User: The target is an NADPH-dependent FMN reductase from Pseudomonadota, and the binder is a nanobody.

Target sequence: MSLSVFALNCTLKPSPNDSSCELLLRQALGAFAERGAYGELLRAVDFNIKPGVSSDEGDGDDWPLLRSKILAADIFLLGTPIWLGHPSSVCQRVLERLDALLGETDDVGRMLSYGTVAGVAVVGNEDGAHHVSAQIFQGLNDLAFRWRPTP

Starting nanobody: EVQLVESGGGLVQPGRSLTLSCAASGFISRADPMGWYRQAPGKQRELVALIVGISTYYADSVKGRFTISRDNAKNSIYLQMNSLRPEDTALYYCAKRRYWSGPDDLDDVDYWGQGTQVTVSS

Here is the predicted structure of the unmutated complex.
Amino acid sequence: MSLSVFALNCTLKPSPNDSSCELLLRQALGAFAERGAYGELLRAVDFNIKPGVSSDEGDGDDWPLLRSKILAADIFLLGTPIWLGHPSSVCQRVLERLDALLGETDDVGRMLSYGTVAGVAVVGNEDGAHHVSAQIFQGLNDLAFRWRPTP
Amino acid sequence: EVQLVESGGGLVQPGRSLTLSCAASGFISRADPMGWYRQAPGKQRELVALIVGISTYYADSVKGRFTISRDNAKNSIYLQMNSLRPEDTALYYCAKRRYWSGPDDLDDVDYWGQGTQVTVSS
């Protein structure tokens, strides 16, 4: 009933520049909203996401804010354009920061990501989209997100 | 629940400055897109400035004259308005947005303030 969705757009240009990935993510959020889910959408490049594999890389690192939104959501949508057949460098940075979840569990030994379903939204040609979706799926599955492929 | 209260409006002469403040009653972080909007009589409400994370946006009509800022410790956002012109006369609103999108997408606003009047006249 009161499901929450958090979408993170890994496009390269900051808000409010146009983004095809944003359009795709907003369509997905619209479908969830028709079912009563509350959605939020942010661009990763609007935040200072320091490189690293820890949950907090110290001074000026905005990752803890984004991490808390991801873990608090019932559904996490990770969106990326395709560049040279790969997810954006921004998306790769996000995946690297999510690596810290491998060492974190709740009081009953489940990974903190257990309660969140992850999905992927990819914008690009058909062959690149399949390849990039598989890369992201493998990474998210290794982090124990429960996930569904996007349509 | 978030309540937004604007202050700092008033009557000023052209060329002068004003600072608008928006105090929030609920927690607001750098991850929350916040904006200032304005509505002149008979006109549609328009985005003036937006802040999210490290990114800011300004409408072309105010670029170089207005500056949006955020003080997380005071749970507030501000709009510094310099070199004011008569066409800046409007009711100014603080807003918290759910999504970042283009300037004309008012449906993405979660919460509006009550507004503070700015009047620029000689």

Where does it sit?

Expert: On the target's P14–N17 loop, the helix carrying E22 and R26, the Y38–R43 strand, and a patch around D46, F47, D62 and K69. Numbering is sequential along each chain, with no antibody scheme. All structures and binding outcomes are computed rather than measured.

User: Binder S55 hydrogen-bonds to target D46, while W100 bonds to target S15 and touches P16. Does S55N/W100F compromise binding?

Expert: No, it's a predicted improvement, and both changes stay. N55 keeps D46 and adds a hydrogen bond to the S15 backbone, while F100 rests against S15. The added bond may help, but neither change is isolated.

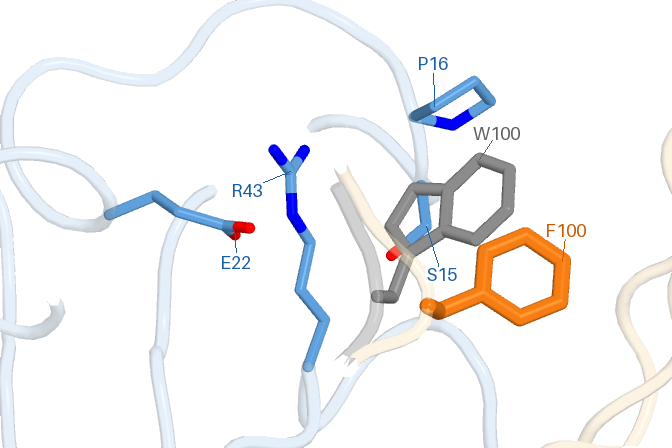
W100F near target S15 and P16, with the old side chain gray, the new orange and target residues blue. In every panel, a dashed line is a polar contact in that particular model; the description keeps to bonds found in a majority of the models.

User: Binder G53 grazes target D46 and F47; Y99 lies against target R26, L29, E40 and L41. Does G53V/Y99L improve, impair or maintain binding?

Expert: It likely impairs it greatly, and no reliable pose emerges. Valine may crowd the loop, or leucine may cover too little of the ring's footprint.

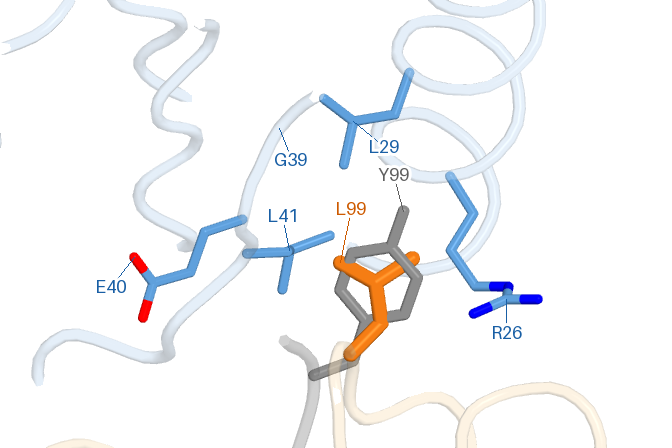
Y99L beside target R26, L29, E40 and L41.

User: Binder V52 touches target D46 and F47, and Y57 touches target P16. How does V52H/Y57I stack up against the best design so far?

Expert: Far behind, by prediction. The model cannot place it confidently, so no contacts explain the loss.

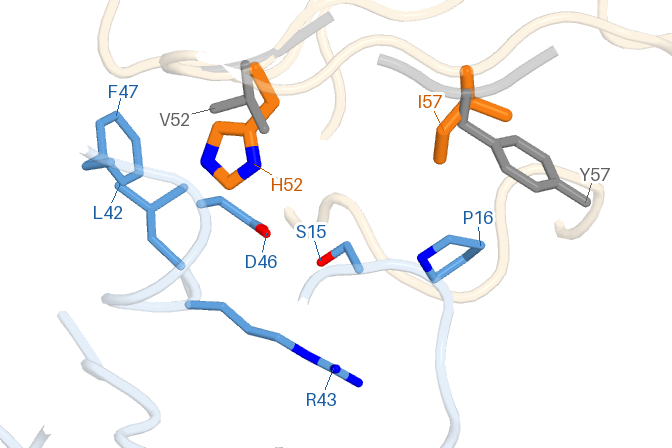
V52H/Y57I with target P16, D46 and F47.

User: Binder D32 pairs with target K69 but sits near like-charged E40. Binder R98 touches target Y38 and bonds backbone to backbone with L41. Is D32N/R98K a gain, loss or wash?

Expert: A predicted loss. Both new residues hardly reach the target, so the lost bonds probably outweigh any relief from repulsion.

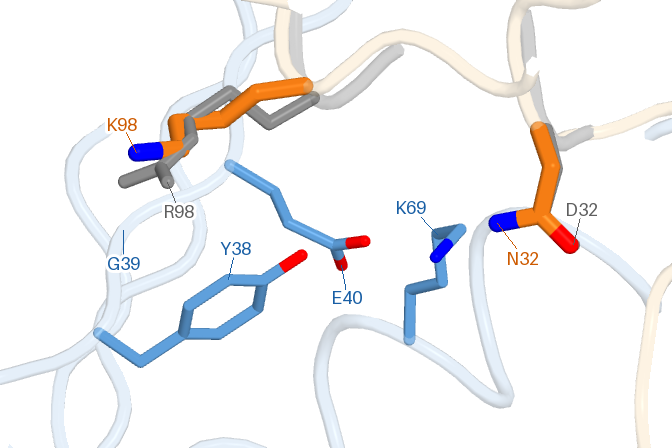
D32N/R98K near target Y38, E40 and K69.

User: Binder S29 brushes target L65, and G102 has no consistent partner. Does S29D/G102N compromise binding?

Expert: No, it roughly matches in the model, and isn't adopted. D29 gains a salt bridge to target K69 as binder D32 loses its own, suggesting a trade. N102 only skims target R26.

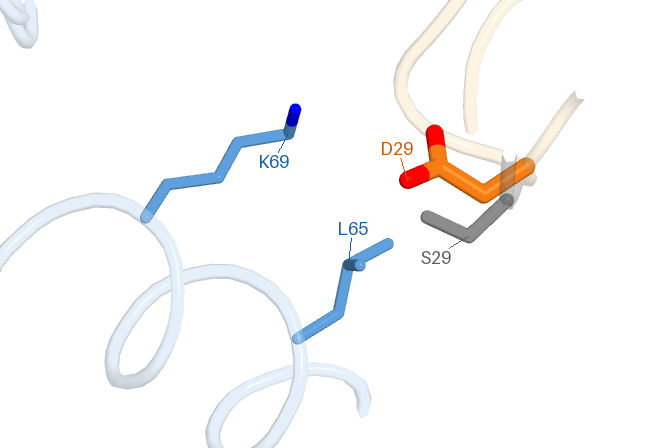
S29D beside target L65 and K69.

User: Binder N55 hydrogen-bonds to target S15 and D46. Estimate whether N55R improves, impairs or maintains binding.

Expert: It likely improves it, and is carried forward. Arginine forms a salt bridge with target D46, bonds to the V45 backbone and lies against P14. Its charge and reach appear to suit this acidic spot.

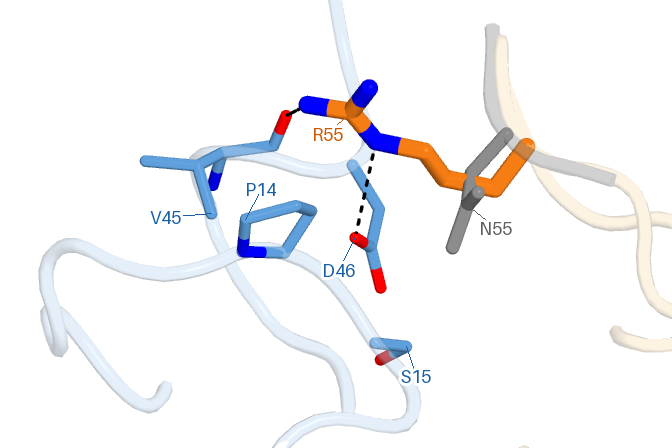
N55R among target P14, S15, V45 and D46.

User: Binder R98 contacts target Y38, E40 and L41; S101 hydrogen-bonds to target E22 and R26. How does R98W/S101N compare?

Expert: It's predicted to fall behind. W98 keeps the L41 backbone bond but leaves Y38, and N101 bonds to E22. Binder Y99 loses target L29 and E40, perhaps displaced by tryptophan.

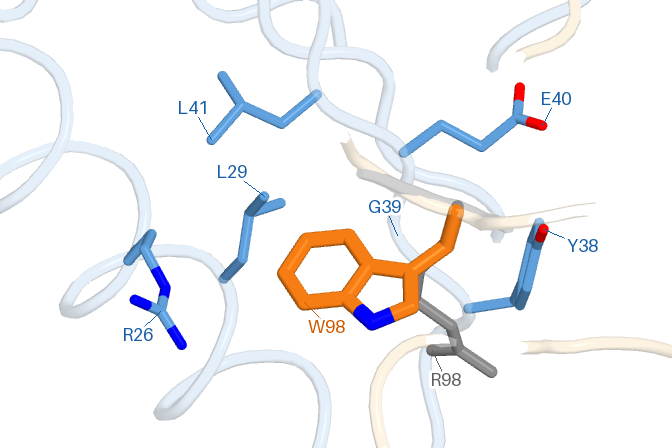
R98W near target Y38, E40 and L41.

User: Binder S29 grazes target L65, while R55 engages target P14, V45 and D46. Quick check on S29W/R55K: gain, loss or wash?

Expert: A computed loss. W29 adds packing against target S68, K69 and A72, but K55 lacks the salt bridge and the bond to V45. Positive charge alone may be insufficient, though tryptophan could share the blame.

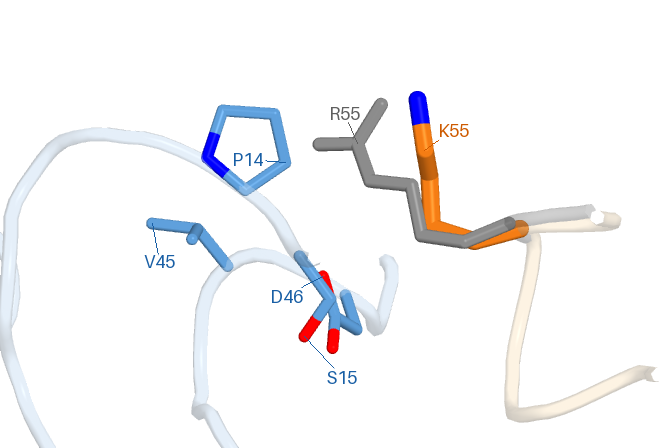
R55K beside target P14, V45 and D46.

User: Binder P33 rests on target L42, and R55 pairs with target D46. Does P33Y/R55S compromise binding?

Expert: Yes, severely, the model predicts. Y33 bonds to the target's L41 backbone and S55 to D46, but binder positions 32 and 55 lose their salt bridges. Tyrosine may shift CDR1, compounding the loss of arginine.

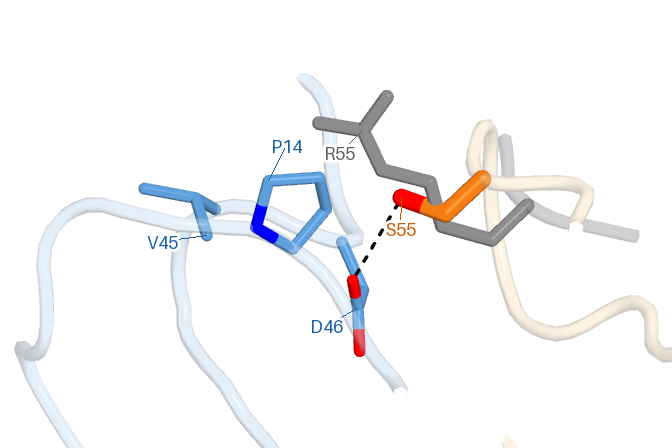
R55S with target P14, V45 and D46.

User: Binder V52 touches target F47, and G53 skims target D46 and F47. What is your estimate for V52Y/G53Y?

Expert: It likely impairs binding greatly. This candidate has no dependable pose; two large rings may simply not fit here.

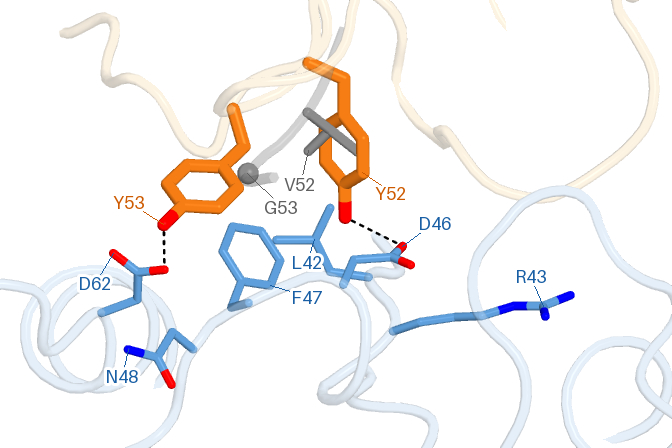
V52Y/G53Y near target D46, F47 and N48.

User: Binder D32 pairs with target K69, while I54 touches target D46 and bonds to its backbone. How does D32S/I54R stack up?

Expert: Roughly level in predicted binding, so it isn't kept. R54 retains the backbone bond, reaches target F47 and G60, and pairs with D62. Binder R30 loses its bridge to D62 and S32 makes none to K69, so the effects plausibly cancel.

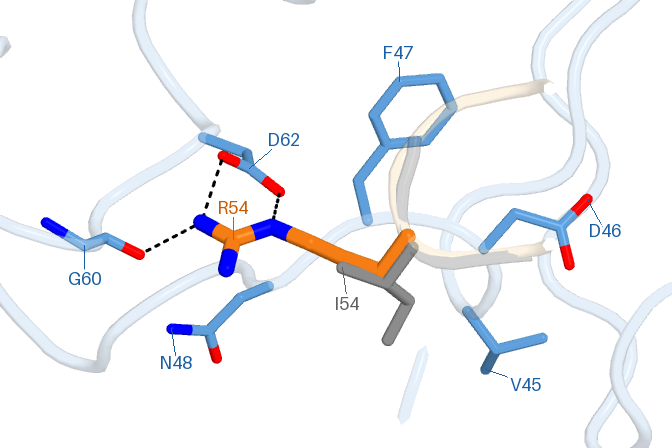
I54R among target D46, F47, G60 and D62.

User: Binder R98 lies along target Y38, E40 and L41. Is R98W alone a gain, loss or wash?

Expert: A predicted loss. Tryptophan reaches target L29 but leaves Y38, and binder Y99 again loses L29 and E40. The neighboring rings seem to compete for space.

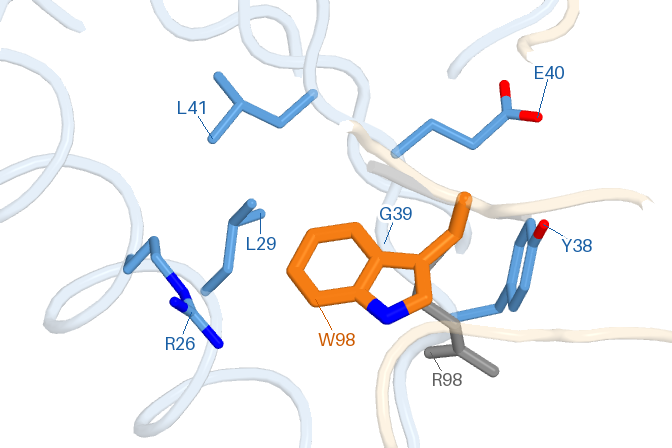
R98W beside target L29, Y38, E40 and L41.

User: Binder P33 touches target L42, and S101 bonds to target E22 and R26. Does P33I/S101N compromise binding?

Expert: No, predicted binding improves, and both are kept. I33 still meets L42, while N101 touches E22 and bonds to the target's P16 backbone. Binder S29 and A31 now settle against target L65. Either a better-seated CDR1 or the new bond could account for it.

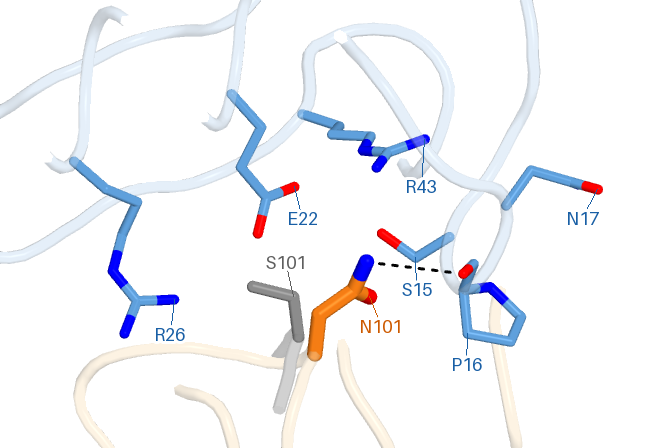
S101N near target P16, E22 and R26.

User: Binder R55 holds target P14, V45 and D46. Would R55P improve, impair or maintain binding?

Expert: It likely impairs it. Proline merely touches D46, and having no charge or hydrogen-bond donor probably makes it a poor substitute.

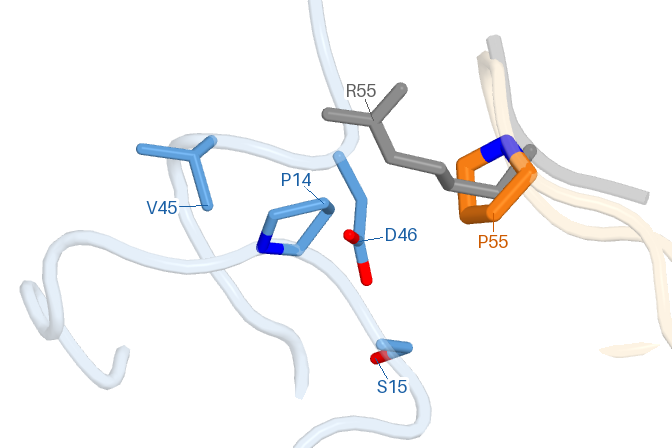
R55P with target P14, V45 and D46.

User: Binder A31 nestles among target F47, L65 and K69. How does A31K compare with the best design so far?

Expert: It's predicted to be far behind, with no trustworthy pose. Lysine is probably too long for this niche and may repel K69.

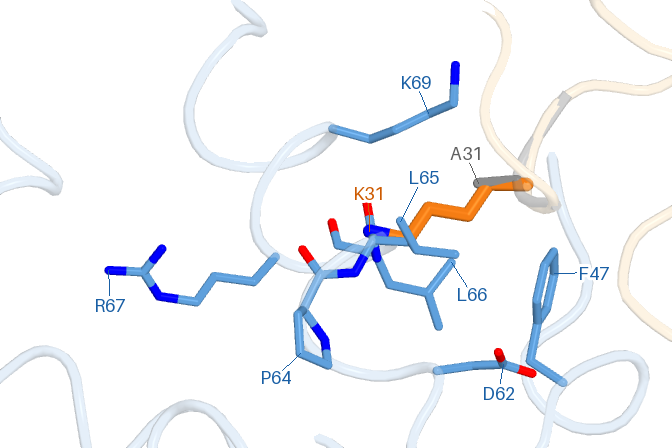
A31K laid onto the earlier design's pose, near target F47, L65 and K69.

User: Binder R55 pairs with target D46, and Y99 covers target R26, L29, E40 and L41. Is R55F/Y99E a gain, loss or wash?

Expert: A large predicted loss, without a settled pose. Phenylalanine cannot form the salt bridge, and glutamate replaces a ring with negative charge near E40. Either could be responsible.

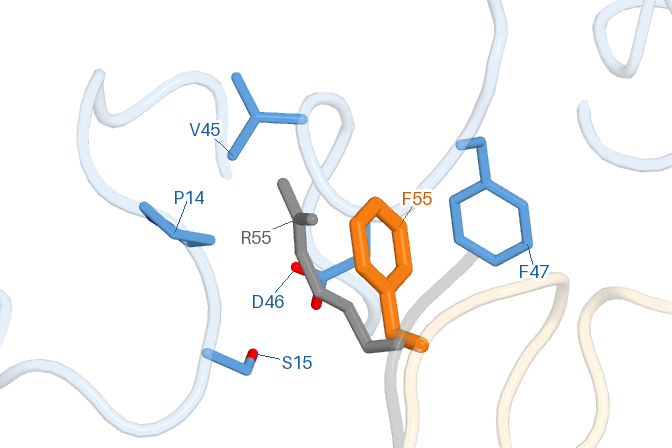
R55F laid onto the earlier design's pose, near target P14, V45 and D46.

User: Which design comes out best overall?

Expert: The one carrying P33I/S55R/W100F/S101N. It is predicted to bind far better than the start, with a confidently modelled interface.

Final nanobody: EVQLVESGGGLVQPGRSLTLSCAASGFISRADIMGWYRQAPGKQRELVALIVGIRTYYADSVKGRFTISRDNAKNSIYLQMNSLRPEDTALYYCAKRRYFNGPDDLDDVDYWGQGTQVTVSS

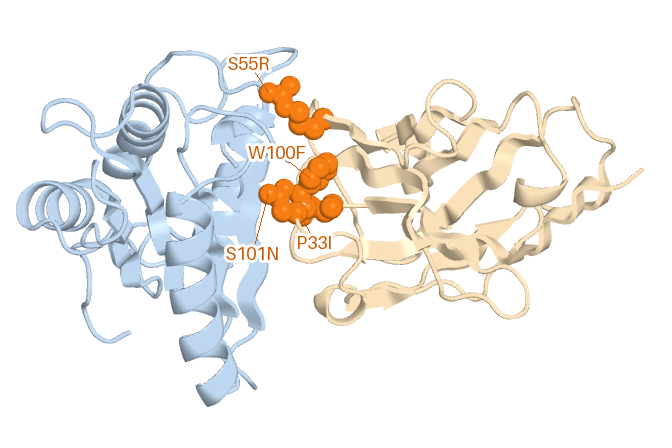
The whole final complex, with the target pale blue, the binder pale orange and side chains that differ from the start as orange spheres.

User: What does this target want from a binder?

Expert: The predictions most clearly favor arginine at binder position 55, reaching target D46 and the V45 backbone. They also favor a small residue at binder 31, against target F47 and L65, and arginine over tryptophan at binder 98, along the target's strand. Next door, the Y99 ring appears to anchor on target L29 and L41, though it is never changed alone.

Hydrophobic I33 and hydrogen-bonding N101 are favored as a pair in the binder, while F100's own contribution is unresolved. New salt bridges to target D62 or K69 seem to offer little when they displace existing ones. The predictions argue against lysine at binder 31, replacing R55 and, on the evidence of paired changes only, adding bulk at binder 52 and 53 or removing the ring at 99.